Sequence changes in a nanobody designed against a Cytobacillus firmus methyltransferase domain-containing protein

Target sequence: MESDLFRLLHEKISAVIDTYSADSDTPAFILDAGCGEGSHLEKILGNSRNRTLTGIGLDLSKAGIAQAAKRYKQSIWLVGDLAKSPLADHSMNVILNIFSPSNYKEFKRILVPDGLIIKVVP

Starting nanobody, numbered sequentially like the target: QVQLVESGGGSVQAGGSLRLSCAASGNTLSNYALGWFRQAPGKEREGVAALDGETGRTYYADSVKGRFTVSLDNAKNTVYLQMNSLKPEDTALYYCAALRQRSPDEGGDVIFYGYWGQGTQVTVSA

In silico complex, binder last:
């Protein structure tokens, strides 16, 4: 609950995801690439109306991921390098990249063909 | 591209009022998410108020609800923070921020860009 502007940002991101998944009942996966301790992903999931959306957080920080896994039980939390992620080809419907370095080669590998990338540039 | 310049800071005694302004140049703010932040010495930066320039919806930190009001004047391209019933704990550097969503019609990517002002000092004496 650090910033009301970030709350608004999370709501706008959730609205984009809801528009992207409108008229779809298909289960979907959303990756937070560089998720830290997981608060962005969880707030975005909490705002979304898509109840079939499964969250995955990936970060190099073992401490951040351990904190996320203790706090947020409904998402999957992975320690890993985005450049060598453990995710399968074409397995993610949405990729979030919030204030973190991008790896578009890896994003394209793991993203489904009509998948969505949402980036927030500081 | 937008540039943000804050003004209206100063010194005031507890119980007083100040109005901060954040004037934008470059682009209009009506499609932006807008916010005011503050940082006191030795403390983490915190959000104070936010306004959705598109819908007009406003948000406030609990510590300022009922005392502070954020607003947007589209004709002047300026966002305001009206601060009433000021307390010494409101002493901080105040700065505004704006977030813009880029159009999602470019290959599926959606990009949000952030713009930040330099800040204006508010000092509240007991």
């Amino acid at each position: 609950m650090e910033s009301d502007l970030f709350r608004l940002l999370h709501e706008k991101i959730s609205a984009v995801i809801d528009t992207y998944s409108a008229d779809s009942d298909t289960p979907a996966f959303i990756l937070d690439a560089g998720c830290g301790e997981g608060s962005h992903l969880e707030k975005i999931l909490g705002n979304s109306r898509n109840r079939t959306l499964t969250g995955i957080g990936l970060d190099l920080s073992k401490a951040g991921i351990a904190q996320a896994a203790k706090r947020y039980k409904q998402s999957i939390w992975l320690v890993g390098d985005l450049a060598k992620s453990p995710l399968a080809d074409h397995s993610m419907n949405v990729i979030l990249n919030i204030f973190s370095p991008s790896n578009y080669k890896e994003f394209k590998r793991i993203l489904v063909p009509d998948g969505l990338i949402i980036k927030v540039v500081p | 591209q937008v540039q943000l310049v804050e003004s209206g800071g100063g010194s005031v005694q507890a119980g007083g009022s100040l109005r901060l302004s954040c004037a934008a140049s470059g682009n209009t703010l009506s499609n932006y998410a807008l916010g005011w932040f503050r940082q006191a010495p030795g403390k983490e930066r915190e959000g104070v108020a936010a306004l959705d320039g598109e819908t007009g919806r406003t948000y406030y930190a609990d510590s300022v609800k009922g005392r502070f009001t954020v607003s947007l004047d589209n004709a002047k391209n300026t966002v305001y923070l009206q601060m009433n019933s000021l307390k010494p704990e409101d002493t901080a550097l105040y700065y505004c921020a704006a977030l813009r969503q880029r159009s999602p019609d470019e290959g599926g990517d959606v990009i949000f860009y952030g713009y930040w002002g330099q800040g204006t000092q508010v000092t509240v004496s007991a």

All structures and effects of sequence changes were inferred by computation, not measured.

With Ala33Leu in CDR1, the binder was predicted to rank far above the starting design, and this mutant became the reference. Alanine had touched only target Leu8, whereas leucine also reached Leu9 and Lys12. Fuller nonpolar coverage of this helix probably outweighed two hydrogen bonds lost elsewhere.

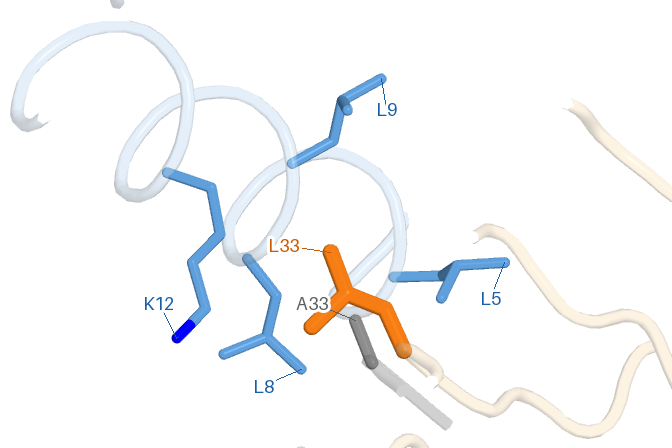
Ala33Leu beside target Leu5, Leu8, Leu9 and Lys12, with the old side chain gray, the new one orange and target residues blue. These views use one predicted model apiece and draw its polar contacts as dashes; only those that persist from model to model count as bonds in the text.

In the modelled complex, the CDR3 mutant Gly108Arg bound less favorably than the reference and was dropped. Glycine had made no consistent contact, and arginine rested against target Gly115. However, binder Val110 lost its packing with target Val16 and Ile118, which may have contributed.

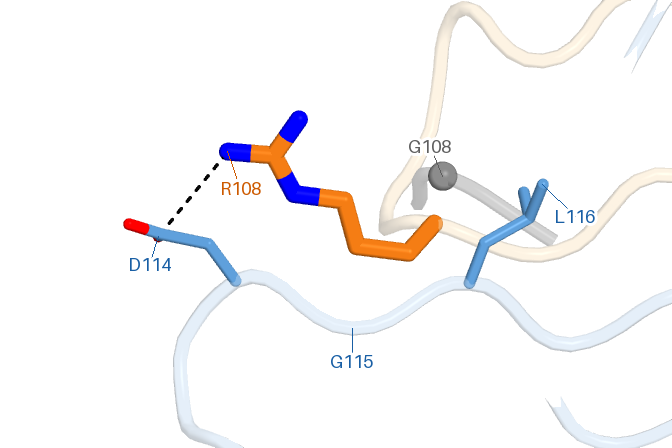
Gly108Arg with target Asp114, Gly115 and Leu116.

The Leu33Ser mutant looked like a step backward in the predictions and was discarded. Like the original alanine, serine touched target Leu8 but missed Leu9 and Lys12. A small polar side chain apparently covered too little of this surface.

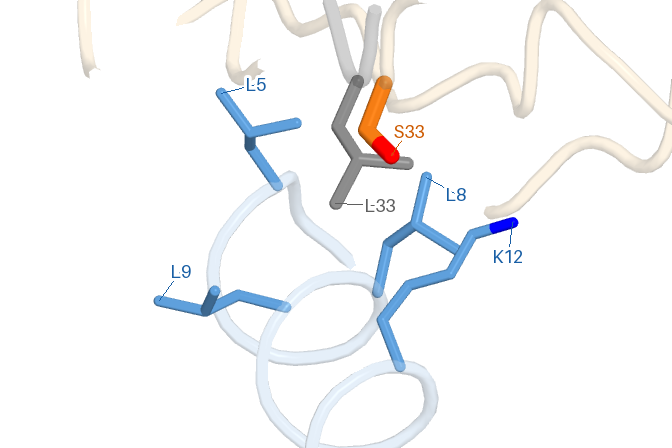
Leu33Ser with target Leu5, Leu8, Leu9 and Lys12.

For Asp52Val in CDR2, predicted binding was far weaker than that of the reference. The aspartate had packed against target Leu8 and formed a salt bridge with Lys12, a charge pairing that valine cannot supply. That loss was a plausible cause, although the mutant gave no reliable binding geometry to inspect.

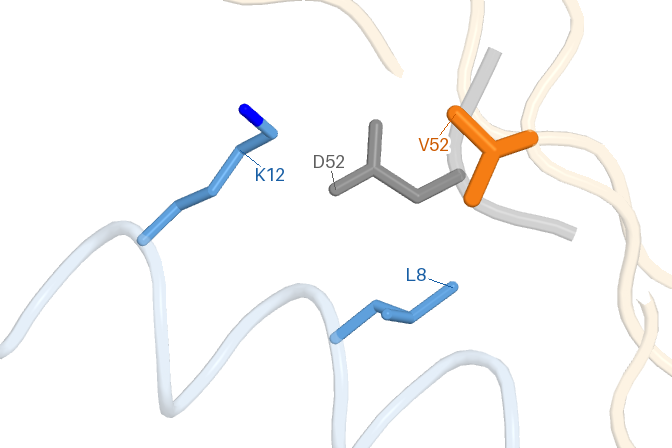
Asp52Val with target Leu8 and Lys12.

Evaluation of the neighboring change Leu51Phe suggested much poorer binding. Leucine had only grazed target Leu8, and the mutant could not be placed on the target with confidence. The contacts did not explain this, though a bulky ring may have disturbed CDR2 itself.

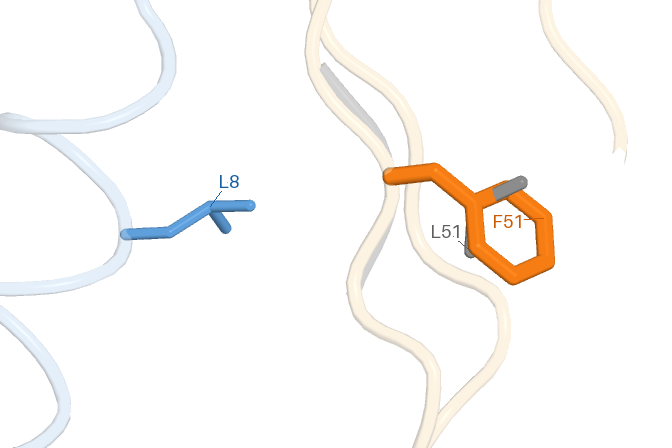
Leu51Phe with target Leu8.

Against the target, the CDR3 mutant Gly114Leu was predicted to perform better than the reference, which it replaced. Glycine had offered only backbone hydrogen bonding with target Val121. Leucine kept this and added packing against Phe6, Phe99 and Pro122, apparently occupying a vacant hydrophobic patch.

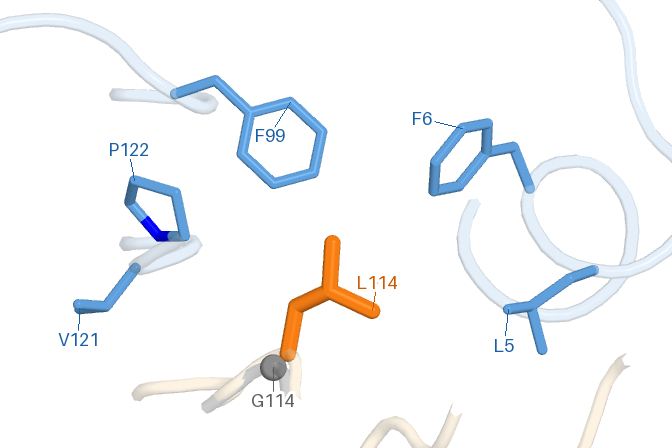
Gly114Leu with target Leu5, Phe6, Phe99, Val121 and Pro122.

With Leu99Thr in CDR3, the binder likely ranked above the reference, and the change was carried forward. Leucine had packed against target Leu5, Phe6 and Leu9, while threonine merely brushed Leu5 and Leu9. Local contacts therefore did not explain the gain. A small repositioning may have helped, since binder Tyr59 gained a hydrogen bond to target Arg7.

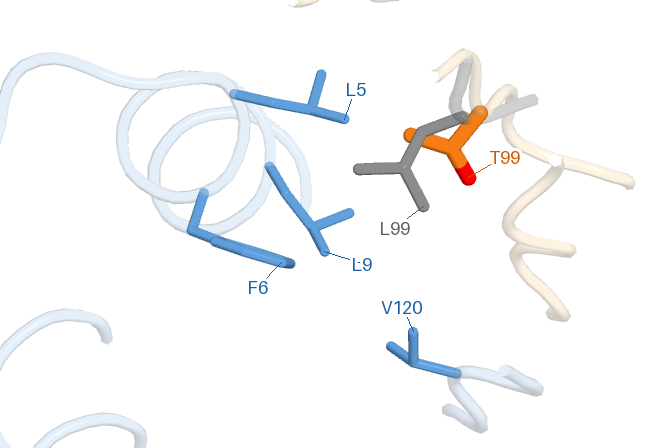
Leu99Thr with target Leu5, Phe6, Leu9 and Val120.

A mutant combining Leu33Pro, Asp105Ser, Asp109Glu and Ile111Thr was modelled to bind about as favorably as the reference and was not adopted. Proline kept target Leu8 and Lys12 but lost Leu9. In CDR3, Glu109 retained the aspartate's hydrogen bond to target Tyr104 and its Ile117 contact, adding packing with Tyr104 and Lys119. Position 105 still made no lasting contact, and position 111 remained marginal. Gains and losses may have cancelled.

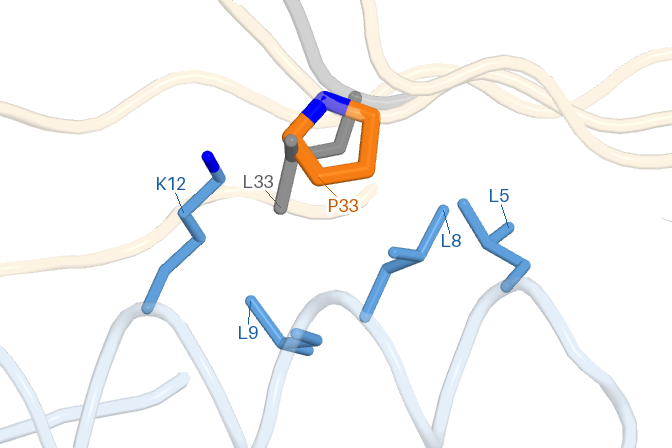
Leu33Pro with target Leu5, Leu8, Leu9 and Lys12.

On its own, Ile111Thr looked like a large setback in the predictions and was rejected. Isoleucine had only lightly touched target Lys119 and Val121, and no dependable complex emerged with threonine. These sparse contacts did not account for the drop, and the previous mutant had tolerated the same change.

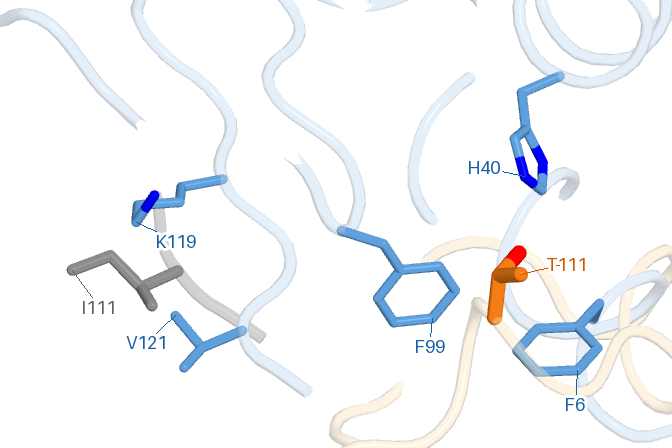
Ile111Thr laid onto the earlier design's pose, with target Phe6, His40, Phe99, Lys119 and Val121.

For Leu114Glu, expected binding was far below that of the reference. The mutant had no well-defined placement on the target. Leucine had lain against target Phe6, Phe99 and Pro122, where burying a carboxylate would probably be costly.

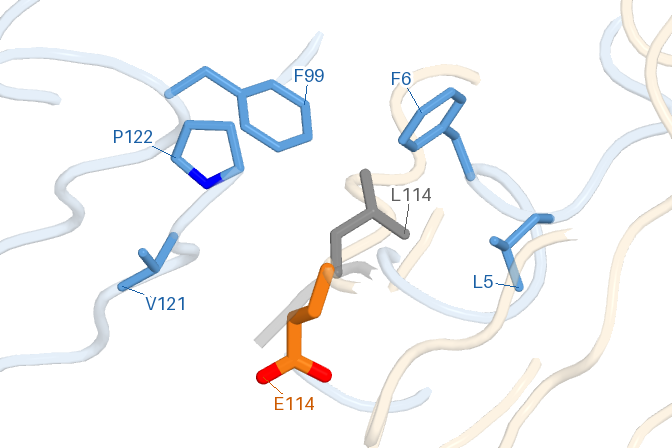
Leu114Glu laid onto the earlier design's pose, with target Leu5, Phe6, Phe99, Val121 and Pro122.

Evaluation of Arg57Lys, Gly108Lys, Asp109Glu and Ile111Thr together suggested essentially unchanged binding, so the reference stood. In CDR2, Lys57 kept the salt bridge to target Glu11 and avoided the arginine's close approach to the similarly charged Arg7. Lys108 added a salt bridge to target Asp114 and backbone hydrogen bonding with Ile117, while Glu109 and Thr111 gained packing with Tyr104 and Lys119, respectively. Possibly offsetting this, binder Val110 lost target Val16 and Ile118.

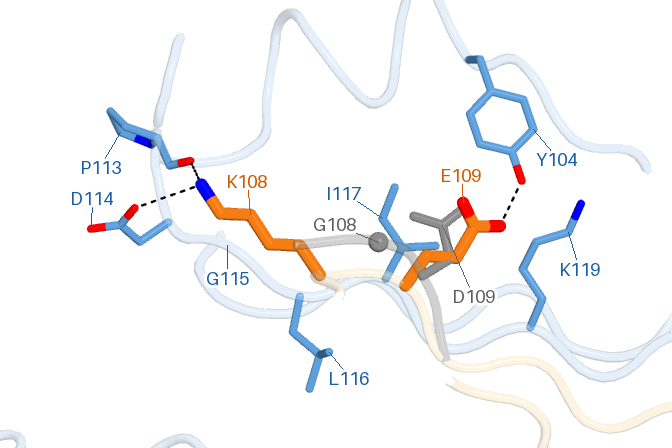
Asp109Glu and Gly108Lys with target Tyr104, Asp114, Gly115, Ile117 and Lys119.

The mutant carrying Thr99Pro, Val110His, Phe112Leu and Leu114Tyr was predicted to perform far worse than the reference, and it yielded no trustworthy complex. Binder Val110, Phe112 and Leu114 had paired with the backbone of the target strand from Ile117 to Val121, with Phe112 packed among Leu9, Lys12, Ile13, Ile118 and Val120. Altering all three may have undone that fit, but no single change could be blamed.

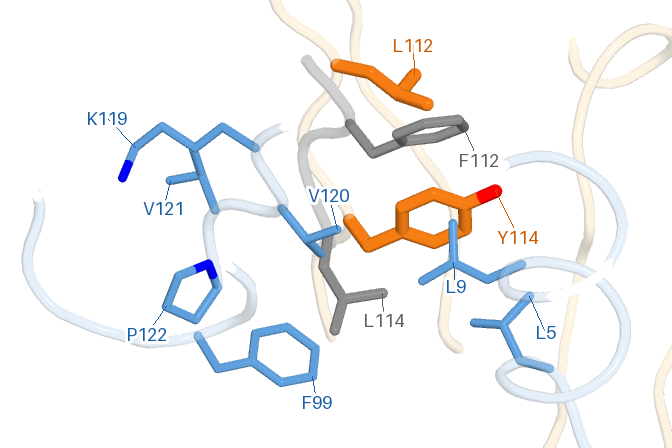
Phe112Leu and Leu114Tyr laid onto the earlier design's pose, with target Leu9, Phe99, Val120, Val121 and Pro122.

With Asp109Glu alone, the binder likely ranked alongside the reference, which was retained. The longer acid kept the hydrogen bond to target Tyr104 and the Ile117 contact, and also packed against Tyr104. Binder Gly108 gained backbone bonding with target Ile117 while Val110 lost Val16 and Ile118, apparently an even trade.

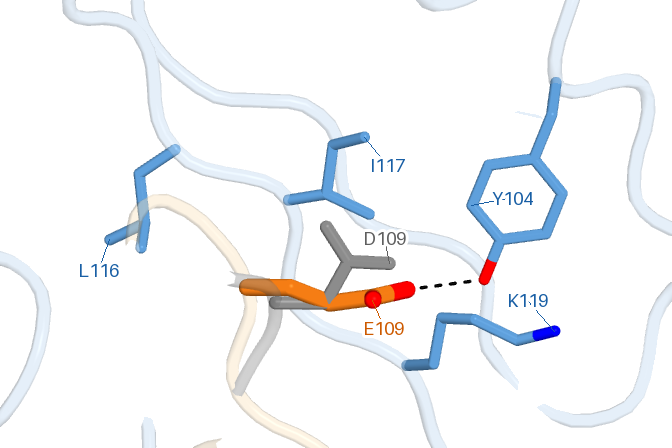
Asp109Glu with target Tyr104, Leu116, Ile117 and Lys119.

In the modelled complex, the combination of Thr99Ile, Gly108Arg, Asp109Glu and Ile111Thr bound more favorably than the reference and replaced it. Ile99 packed against target Leu5 and Leu9, which threonine had only skimmed. Arg108 lay against target Tyr20, Asp114 and Gly115 and bonded through its backbone to Ile117. Glu109 added packing with target Tyr104, and Thr111 with Lys119. Two of these changes had been unfavorable alone and one neutral, so their effects seemed to depend on context, and none could be credited individually.

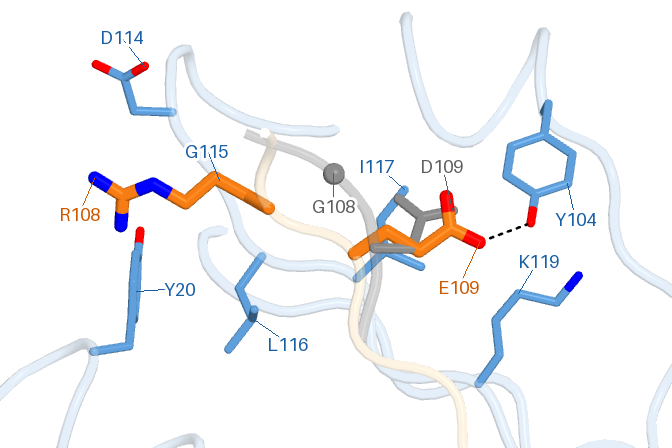
Asp109Glu and Gly108Arg with target Tyr20, Tyr104, Asp114, Gly115 and Ile117.

The mutant with Gly35Val, Asp52Thr, Phe112Tyr and Leu114Ile looked like a major step backward in the predictions and was set aside. Val35 in CDR1, like glycine, scarcely touched target Leu5. Thr52 lost the salt bridge to target Lys12, and binder Tyr112 and Leu33 both lost their packing against that lysine. Ile114 exchanged target Phe6 for Val120 and Pro122. Weakened engagement of Lys12 would fit the Asp52Val result, but was not isolated here.

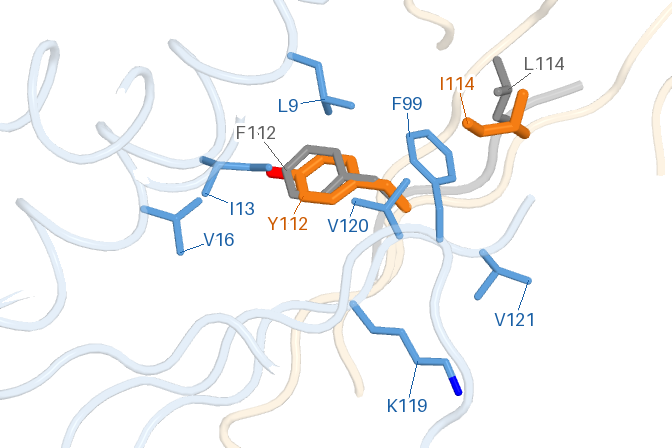
Phe112Tyr and Leu114Ile with target Leu9, Ile13, Phe99, Val120 and Val121.

For Arg108His, predicted binding was about equal to that of the reference, and arginine stayed. Histidine exchanged target Tyr20 and Gly115 for Leu116, keeping the Asp114 contact and the backbone bonding with Ile117. Arginine's particular contacts thus appeared dispensable in this background.

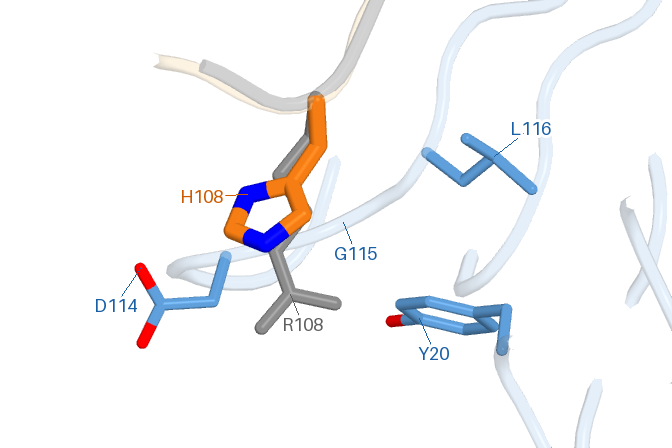
Arg108His with target Tyr20, Asp114, Gly115 and Leu116.

Evaluation of Leu114Phe suggested little change in binding, and leucine was kept. The ring preserved contacts with target Phe6, Phe99 and Val121 and added Leu5 and Pro122, while binder Leu33 lost target Leu9 and framework contacts with target Met1 disappeared. The patch seemed to accept the larger side chain without net benefit.

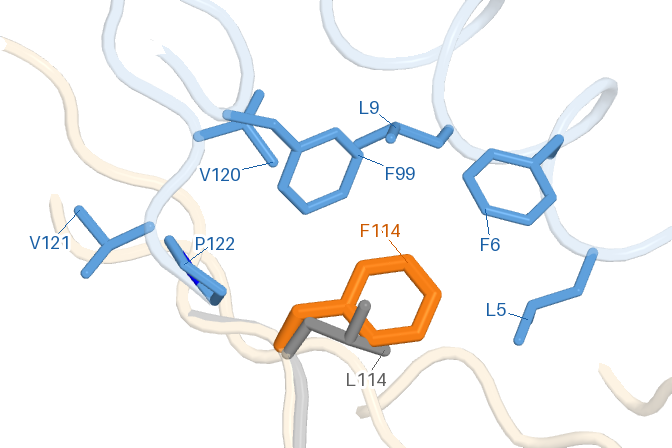
Leu114Phe with target Leu5, Phe6, Phe99, Val121 and Pro122.

The best design carried Ala33Leu, Leu99Ile, Gly108Arg, Asp109Glu, Ile111Thr and Gly114Leu. It had a confidently modelled interface and was predicted to bind far better than the starting nanobody.

Final sequence: QVQLVESGGGSVQAGGSLRLSCAASGNTLSNYLLGWFRQAPGKEREGVAALDGETGRTYYADSVKGRFTVSLDNAKNTVYLQMNSLKPEDTALYYCAAIRQRSPDEGREVTFYLYWGQGTQVTVSA

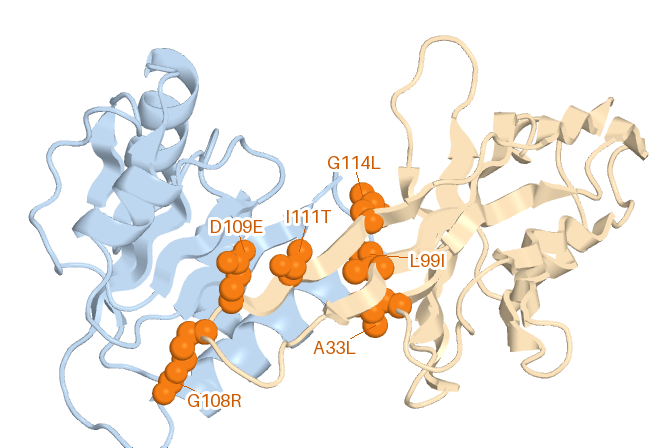
The whole final complex, with the target pale blue, the binder pale orange and side chains that differ from the start as orange spheres.

Overall, the predictions favored a binder that covered the target's N-terminal helix and paired CDR3 with the strand from Ile117 to Val121. Binder Arg108, Val110, Phe112 and Leu114 supplied the backbone pairing, with the Phe112 ring packed between helix and strand. The clearest side-chain preferences were leucine at binder position 33, against target Leu8, Leu9 and Lys12, and leucine or phenylalanine at 114, against target Phe6 and Phe99. Binder Asp52 and Glu54 complemented the charge of target Lys12, and either acid at 109 could bond to target Tyr104. Position 99 did better with threonine than leucine, while Ile99 and Thr111 were supported only in combinations, as was replacing Gly108.

The predictions disfavored alanine or serine at binder position 33, phenylalanine at 51, removal of the acid at 52, and glycine or glutamate at 114. They also argued against introducing Gly108Arg or Ile111Thr alone, and against changing several strand-pairing residues along with position 99. Additional contacts did not by themselves ensure better predicted binding.